Antibody Fv variants against a ChsH2 OB-fold protein

The starting design is an antibody Fv modelled with its heavy chain across strands and loops of the target and its light chain against the target's loops. The target is a ChsH2 C-terminal OB-fold domain-containing protein from Pseudomonadota. All structures and binding effects here are computed, not measured.

Target: MTLPLLKPALYRAEGTPGEPGRPALLGGACRCGHTFFPWQTYGCERCGGHGDALTPLALGGRGTVESSAVVHLHPAADRLTPFTIAAIRLDDGPVVRTLVTRQDGDAPLTPGDRVVAVLVQAGDASDLRFTRAD

Starting design: VH: QVQLVQSGAEVKKPGASVKVSCKASGYTFYDHSIHWVRQAPGQGLEWMGYILPLFDMIKYNEKFKGKATMTSDTSASTAYMELSSLRSDDTAVYYCARLNPRKRVLEYWGQGTTVTVSS VL: DIVMTQSPSTLSASVGDRVTITCKASQSISYRLAWYQQKPGKAPKLLISDSNKLHSGVPSRFSGSGSGTEFTLTISSLQPDDFATYFCQQYEEYPFTFGQGTKLEIK

In silico complex, binder last:
Amino acid sequence: MTLPLLKPALYRAEGTPGEPGRPALLGGACRCGHTFFPWQTYGCERCGGHGDALTPLALGGRGTVESSAVVHLHPAADRLTPFTIAAIRLDDGPVVRTLVTRQDGDAPLTPGDRVVAVLVQAGDASDLRFTRAD
Amino acid sequence: QVQLVQSGAEVKKPGASVKVSCKASGYTFYDHSIHWVRQAPGQGLEWMGYILPLFDMIKYNEKFKGKATMTSDTSASTAYMELSSLRSDDTAVYYCARLNPRKRVLEYWGQGTTVTVSS
Amino acid sequence: DIVMTQSPSTLSASVGDRVTITCKASQSISYRLAWYQQKPGKAPKLLISDSNKLHSGVPSRFSGSGSGTEFTLTISSLQPDDFATYFCQQYEEYPFTFGQGTKLEIK
């Protein structure tokens, strides 16, 4: 937890009031009411608002799995296989695609599973993962 | 509870500068913008700009560019606004306020800092 | 810049009266209009956001309406605590701009 964040533009260690014990994801809100991830100023996917129509917003690290896939592919990437990628609908609105961590022997994630954000060691840095909620 | 506590009243001579502070508590300072609003005697409210530590974002109302400089100290959860080359028409109450990022409204306000510029 | 024009500038009324304050925008701001109450020596207090949504803790005698360029704040039955200055504010675009205020005084 004292390691620097791998992707400090995408998340932080300090939570939100709704999820104070979890890392937060750095997204945005449009004046039209839509929320999105990651933070960017190029355009709201709902209404096309851009620039000053958008406001940065910290998103709580809790959500529901919409889909997942186990990746067995290897030599094209310097990443241990197998690993799991999931599409997770955050309780705060946006869908994010990210890595999921689980213990050996855990059942594969299925749509509807509840997950929470954690920081894990990734080399010399901390990186965000989602894991099954208790 | 969200609180914004501003520094005390200031009396300055023309040509001086002043730095007003706004100490925040009860929320994560880093990811919320602090807006500055002035109210001159007999005048309404004027939006001066905002600072947001997240992504190092600062926006000034063009009217106050060159007059106001906004900074922050995340480790102290404090926003600052410095006014330079003070003139008598800079006499006003200066408020800090925190934006609700989902609604884009100024929900929480500091108590205000009176800056008086007189010769 | 979007100019916000309030009327009236001063309004005299008695406890129990129904009062209406009007705010006009120089161009459409959709529903992105807030109303604030300010008492002497105090910071503005948010009453209404999004034209008609009452802020938490604000008495239900306050209501707002309007969209586009014309907006109203209504107090259905004035109480002694309601004598203050009221401001509208648009947040459709930067710079945020305020109306000049309406002073509500006891008759």

Numbering runs sequentially along each chain. Heavy Leu52, Leu54, Phe55 and Met57 gather around target Pro56, while heavy Pro101 and Arg102 lie against target Leu57. Heavy Asp31, Lys59 and Arg102 form salt bridges with target Arg12, Asp52 and Asp92, respectively. Heavy Arg104, light Arg32 and light Glu92 surround target Arg31, and light Tyr94 rests on target Asp52.

Round 1 scores heavy R102N. Predicted verdict: loss. In CDR-H3, arginine lies along target Leu57 and pairs with target Asp92. Asparagine is shorter and uncharged, so it probably cannot do both jobs, although the variant's placement is too uncertain to confirm this. The starting design remains the parent sequence.

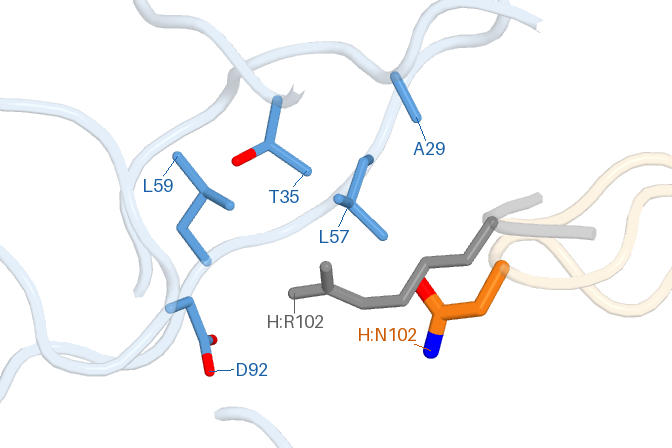
Heavy R102N laid onto the earlier pose, with the old side chain gray, the new one orange, and target Ala29, Thr35, Leu57, Leu59 and Asp92 blue. Each close-up shows one of several predicted models, with close polar atoms joined by dashes; the text follows the consensus of the predictions, so the two can differ.

In round 2, light R32Y is predicted to make the Fv a looser binder than the parent sequence. This CDR-L1 arginine sits against target Arg31 and hydrogen-bonds to its backbone, which may outweigh the repulsion between their charges. The tyrosine variant cannot be placed reliably, and arginine stays.

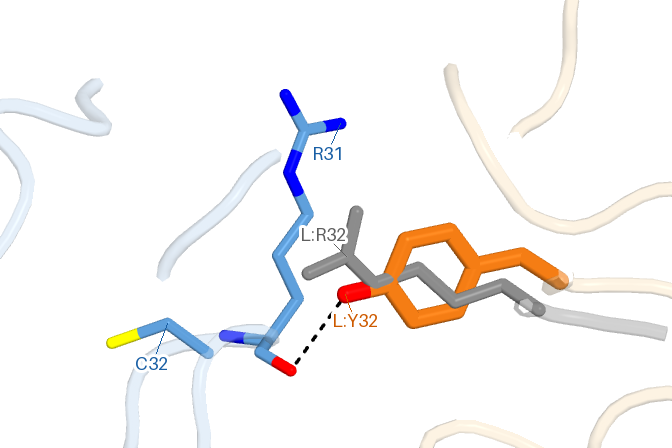
Light R32Y beside target Arg31 and Cys32.

Round 3, heavy R102Q: computed binding deteriorates versus the parent sequence. No dependable structure emerges. Glutamine reaches further than asparagine but is also neutral, which suggests that the charge facing target Asp92 matters, perhaps along with arginine's full length against target Leu57. The change is dropped.

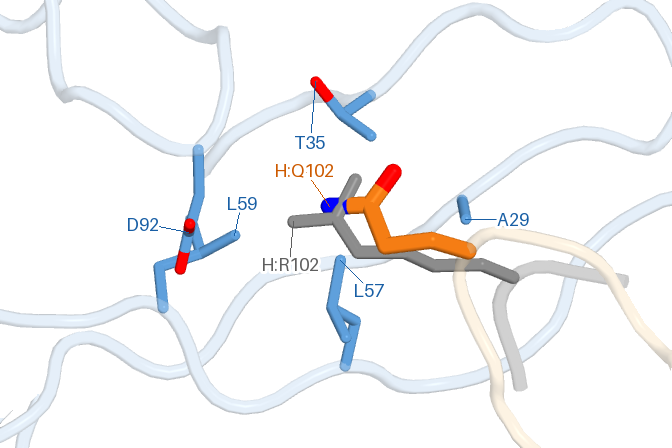
Heavy R102Q among target Ala29, Thr35, Leu57, Leu59 and Asp92.

For the round 4 variant, heavy T28E with heavy L54D, binding is expected to deteriorate. Heavy Thr28 in CDR-H1 only grazes target Arg12, Glu14 and Gly15, while heavy Leu54 in CDR-H2 covers target Leu26 and Pro56. The new contacts are uncertain. An acid near a glutamate or an acid on a nonpolar patch could each be costly, and the pair does not separate them. Neither is kept.

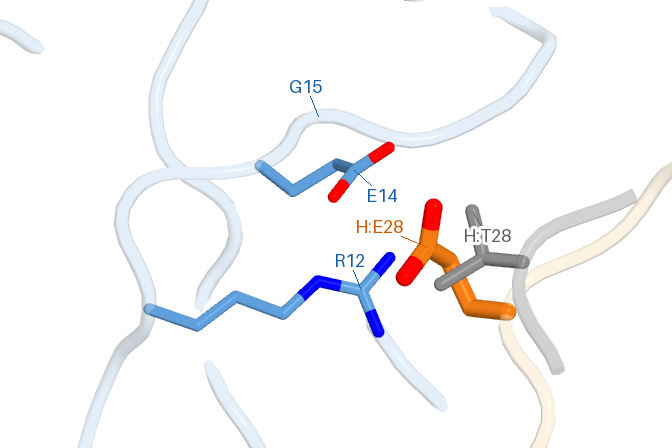
Heavy T28E near target Arg12, Glu14 and Gly15.

Consequence of heavy Y30K in round 5: strengthened binding in the prediction. The CDR-H1 tyrosine has no lasting contact, whereas lysine lies against target Arg12 and forms a salt bridge with target Glu14. That pairing plausibly outweighs both the nearby positive charge and the contact heavy Leu54 loses with target Leu26. Y30K joins the parent sequence.

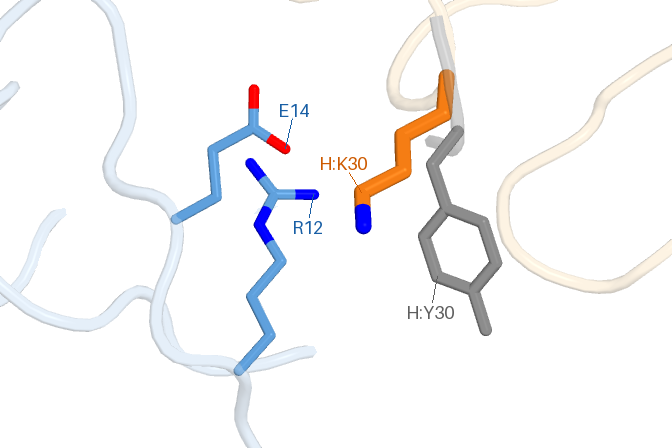
Heavy Y30K with target Arg12 and Glu14.

Introduced into the parent sequence in round 6, heavy T28I produces a gain in modelled binding. Threonine by now rests on target Glu14, while isoleucine meets target Thr16 further along the same loop. Its larger nonpolar surface may fit there better, even though heavy Asp31 loses contact with target Ala58. T28I is carried forward.

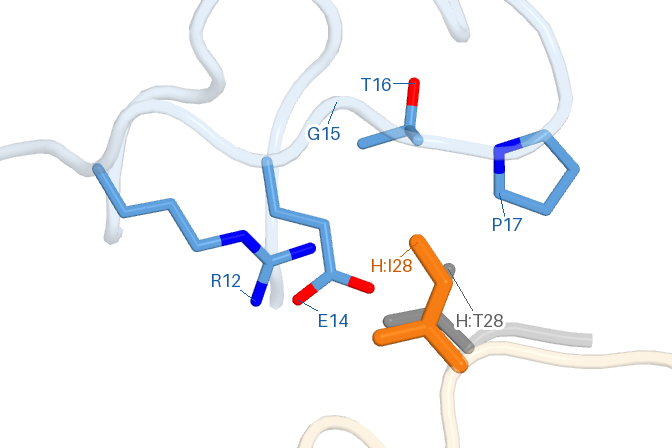
Heavy T28I beside target Arg12, Glu14, Gly15, Thr16 and Pro17.

Round 7 scores heavy F55V. Predicted verdict: loss. The CDR-H2 phenylalanine spans target Leu26, Trp39 and Pro56, but valine reaches only Pro56 and seems too small for this hydrophobic patch. Elsewhere, heavy Leu54 gains contact with target Leu57, and heavy Arg102 loses its salt bridge to target Asp92, which may add to the cost. Phenylalanine stays.

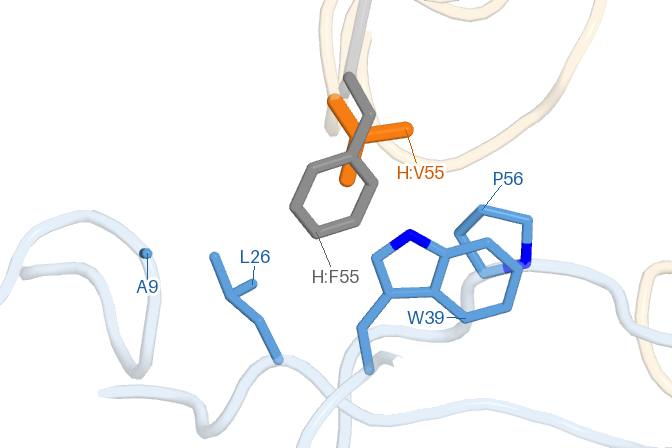
Heavy F55V with target Ala9, Leu26, Trp39 and Pro56.

In round 8, light Y94S is predicted to make the Fv a far looser binder than the parent sequence. The CDR-L3 tyrosine leans on target Asp52, which heavy Lys59 and Arg104 also engage. Removing the ring may leave that cluster unsupported, though the serine variant gives no trustworthy structure to check. The change is discarded.

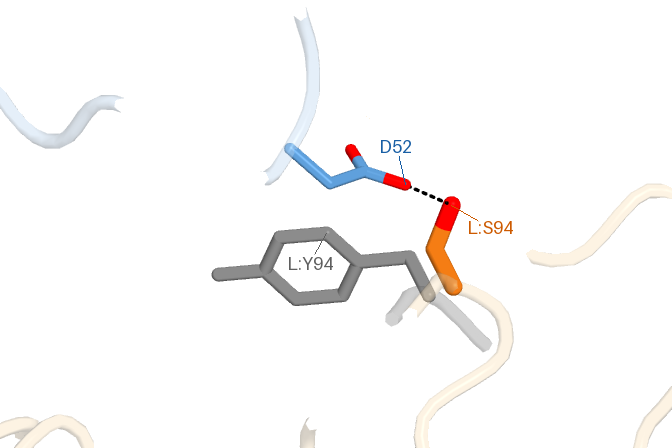
Light Y94S next to target Asp52.

Round 9, heavy P53A: computed binding improves over the parent sequence. Neither residue holds a contact with the target, so the contacts do not explain the gain. Alanine may give the CDR-H2 backbone more freedom to seat its hydrophobic side chains. P53A is kept.

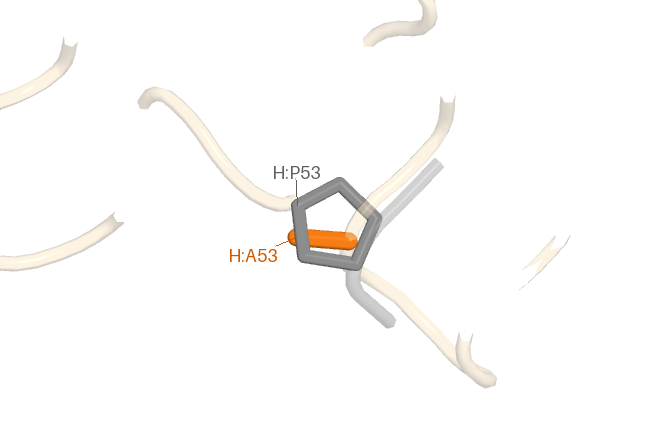
Heavy P53A, with no target residue close enough to draw.

For the round 10 variant, light E93K, binding is expected to deteriorate. The CDR-L3 glutamate just brushes target Arg31, and lysine makes no persistent contact. Reversing the charge near an arginine probably turns a mild attraction into repulsion. The parent sequence stands.

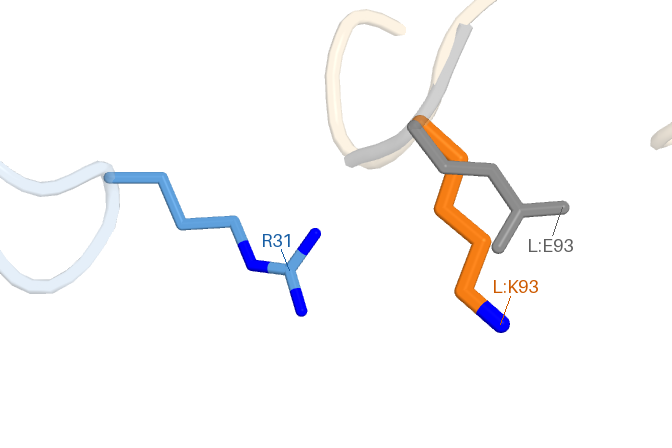
Light E93K near target Arg31.

Consequence of light E93Y in round 11: weakened binding in the prediction. Tyrosine skims target Arg31 much as glutamate does. With both a neutral and a positive replacement faring worse, the negative charge appears useful even without close contact. Glutamate is retained.

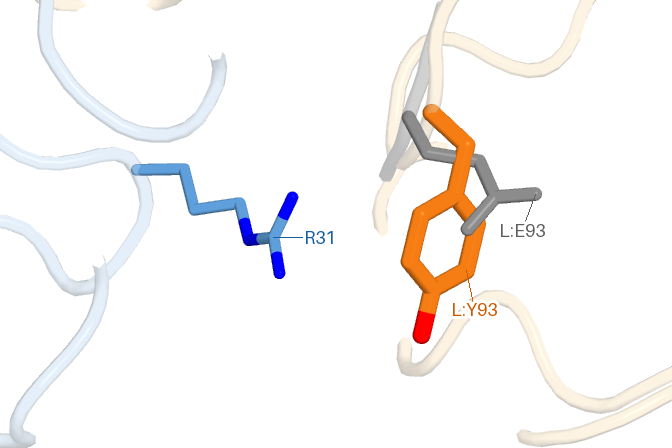
Light E93Y near target Arg31.

Introduced into the parent sequence in round 12, heavy F55M produces about no net change in modelled binding. Like phenylalanine, methionine reaches target Leu26, Trp39 and Pro56, and heavy Leu54 picks up target Leu57. Set beside valine, this suggests that hydrophobic reach matters more than an aromatic ring. The parent sequence keeps phenylalanine.

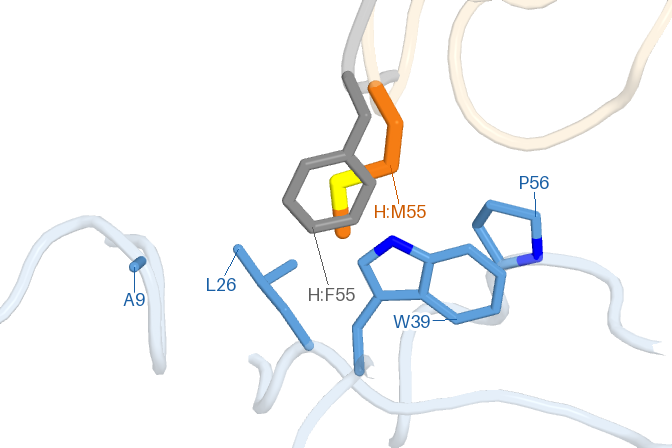
Heavy F55M with target Ala9, Leu26, Trp39 and Pro56.

Round 13 scores heavy E107D with light Y31N. Predicted verdict: gain. One change shortens an acid in CDR-H3, and the other swaps a CDR-L1 ring for a small amide. Neither position steadily touches the target before or after, so the contacts offer no explanation, and neither change can be credited alone. Both enter the parent sequence.

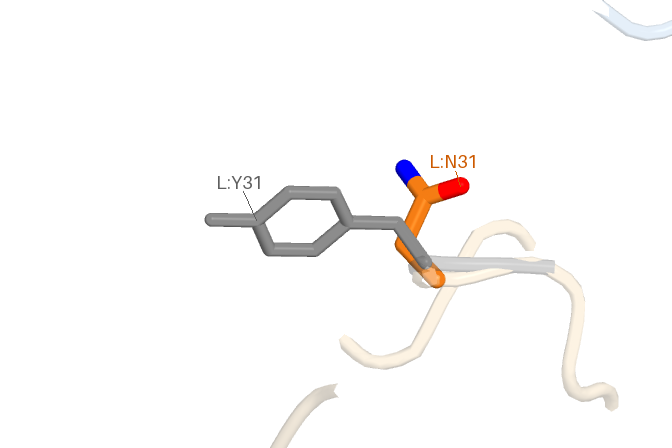
Light Y31N, with no target residue close enough to draw.

In round 14, heavy L54F is predicted to make the Fv a much looser binder than the parent sequence. Leucine sits on target Pro56, whereas phenylalanine meets target Leu26 instead. Both are hydrophobic, so the likely problem is shape, with the bulkier ring unable to take leucine's place on the proline. Leucine stays.

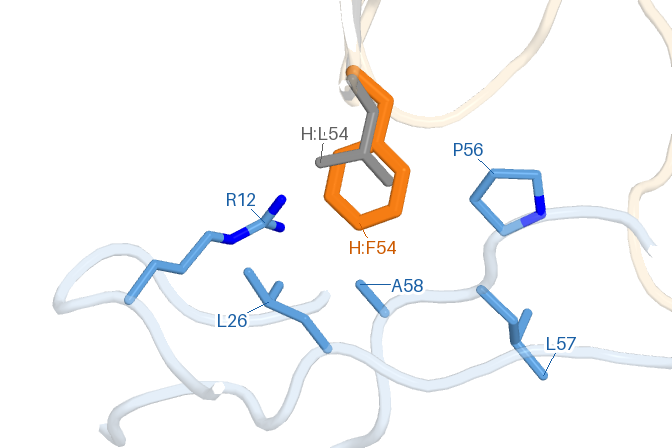
Heavy L54F among target Arg12, Leu26, Pro56, Leu57 and Ala58.

Round 15, heavy F55M with light R32Y: computed binding deteriorates versus the parent sequence. Methionine again covers target Leu26, Trp39 and Pro56. Tyrosine touches target Arg31 but lacks arginine's hydrogen bond to its backbone. Light Glu92 also stops packing against target Arg31, while heavy Pro101 gains target Thr55. On earlier parents F55M alone is about neutral and R32Y alone is a loss, so the light change is the likelier cause. Neither is kept.

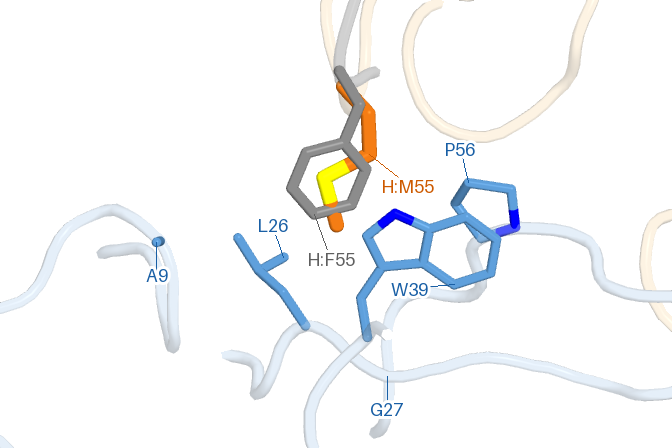
Heavy F55M with target Ala9, Leu26, Gly27, Trp39 and Pro56.

The best design is the round 13 variant, carrying heavy T28I, Y30K, P53A and E107D with light Y31N. Its predicted binding is far better than that of the start, and its interface is modelled with confidence.

Final design: VH: QVQLVQSGAEVKKPGASVKVSCKASGYIFKDHSIHWVRQAPGQGLEWMGYILALFDMIKYNEKFKGKATMTSDTSASTAYMELSSLRSDDTAVYYCARLNPRKRVLDYWGQGTTVTVSS VL: DIVMTQSPSTLSASVGDRVTITCKASQSISNRLAWYQQKPGKAPKLLISDSNKLHSGVPSRFSGSGSGTEFTLTISSLQPDDFATYFCQQYEEYPFTFGQGTKLEIK

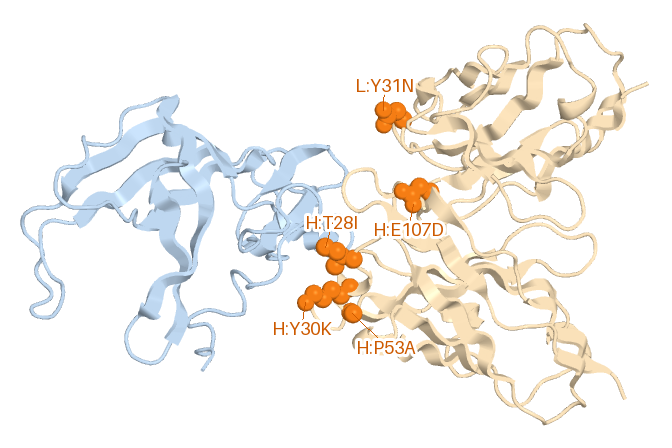
The final complex, with the target pale blue, the binder pale orange, and side chains that differ from the start as orange spheres.

For this target, the predictions favor a fitted hydrophobic patch with charge pairs around it. Heavy Leu52, Leu54, Phe55 and Met57 together cover target Pro56 and the nearby Leu26 and Trp39. Heavy position 55 needs the reach of phenylalanine or methionine, while heavy position 54 strongly prefers leucine to phenylalanine. Around them, heavy Lys30, Asp31, Lys59 and Arg102 complement target Glu14, Arg12, Asp52 and Asp92, respectively, and heavy Ile28 adds nonpolar contact with target Thr16 and Pro17.

Target Arg31 is best served in the models by a backbone hydrogen bond from light Arg32 and by acids at light positions 92 and 93, while target Asp52 wants the ring of light Tyr94 against it. Away from direct contact, the predictions favor heavy Ala53 and the pairing of heavy Asp107 with light Asn31. They disfavor neutral amides at heavy 102, small side chains at heavy 55 or light 94, tyrosine at light 32, and loss of the negative charge at light 93.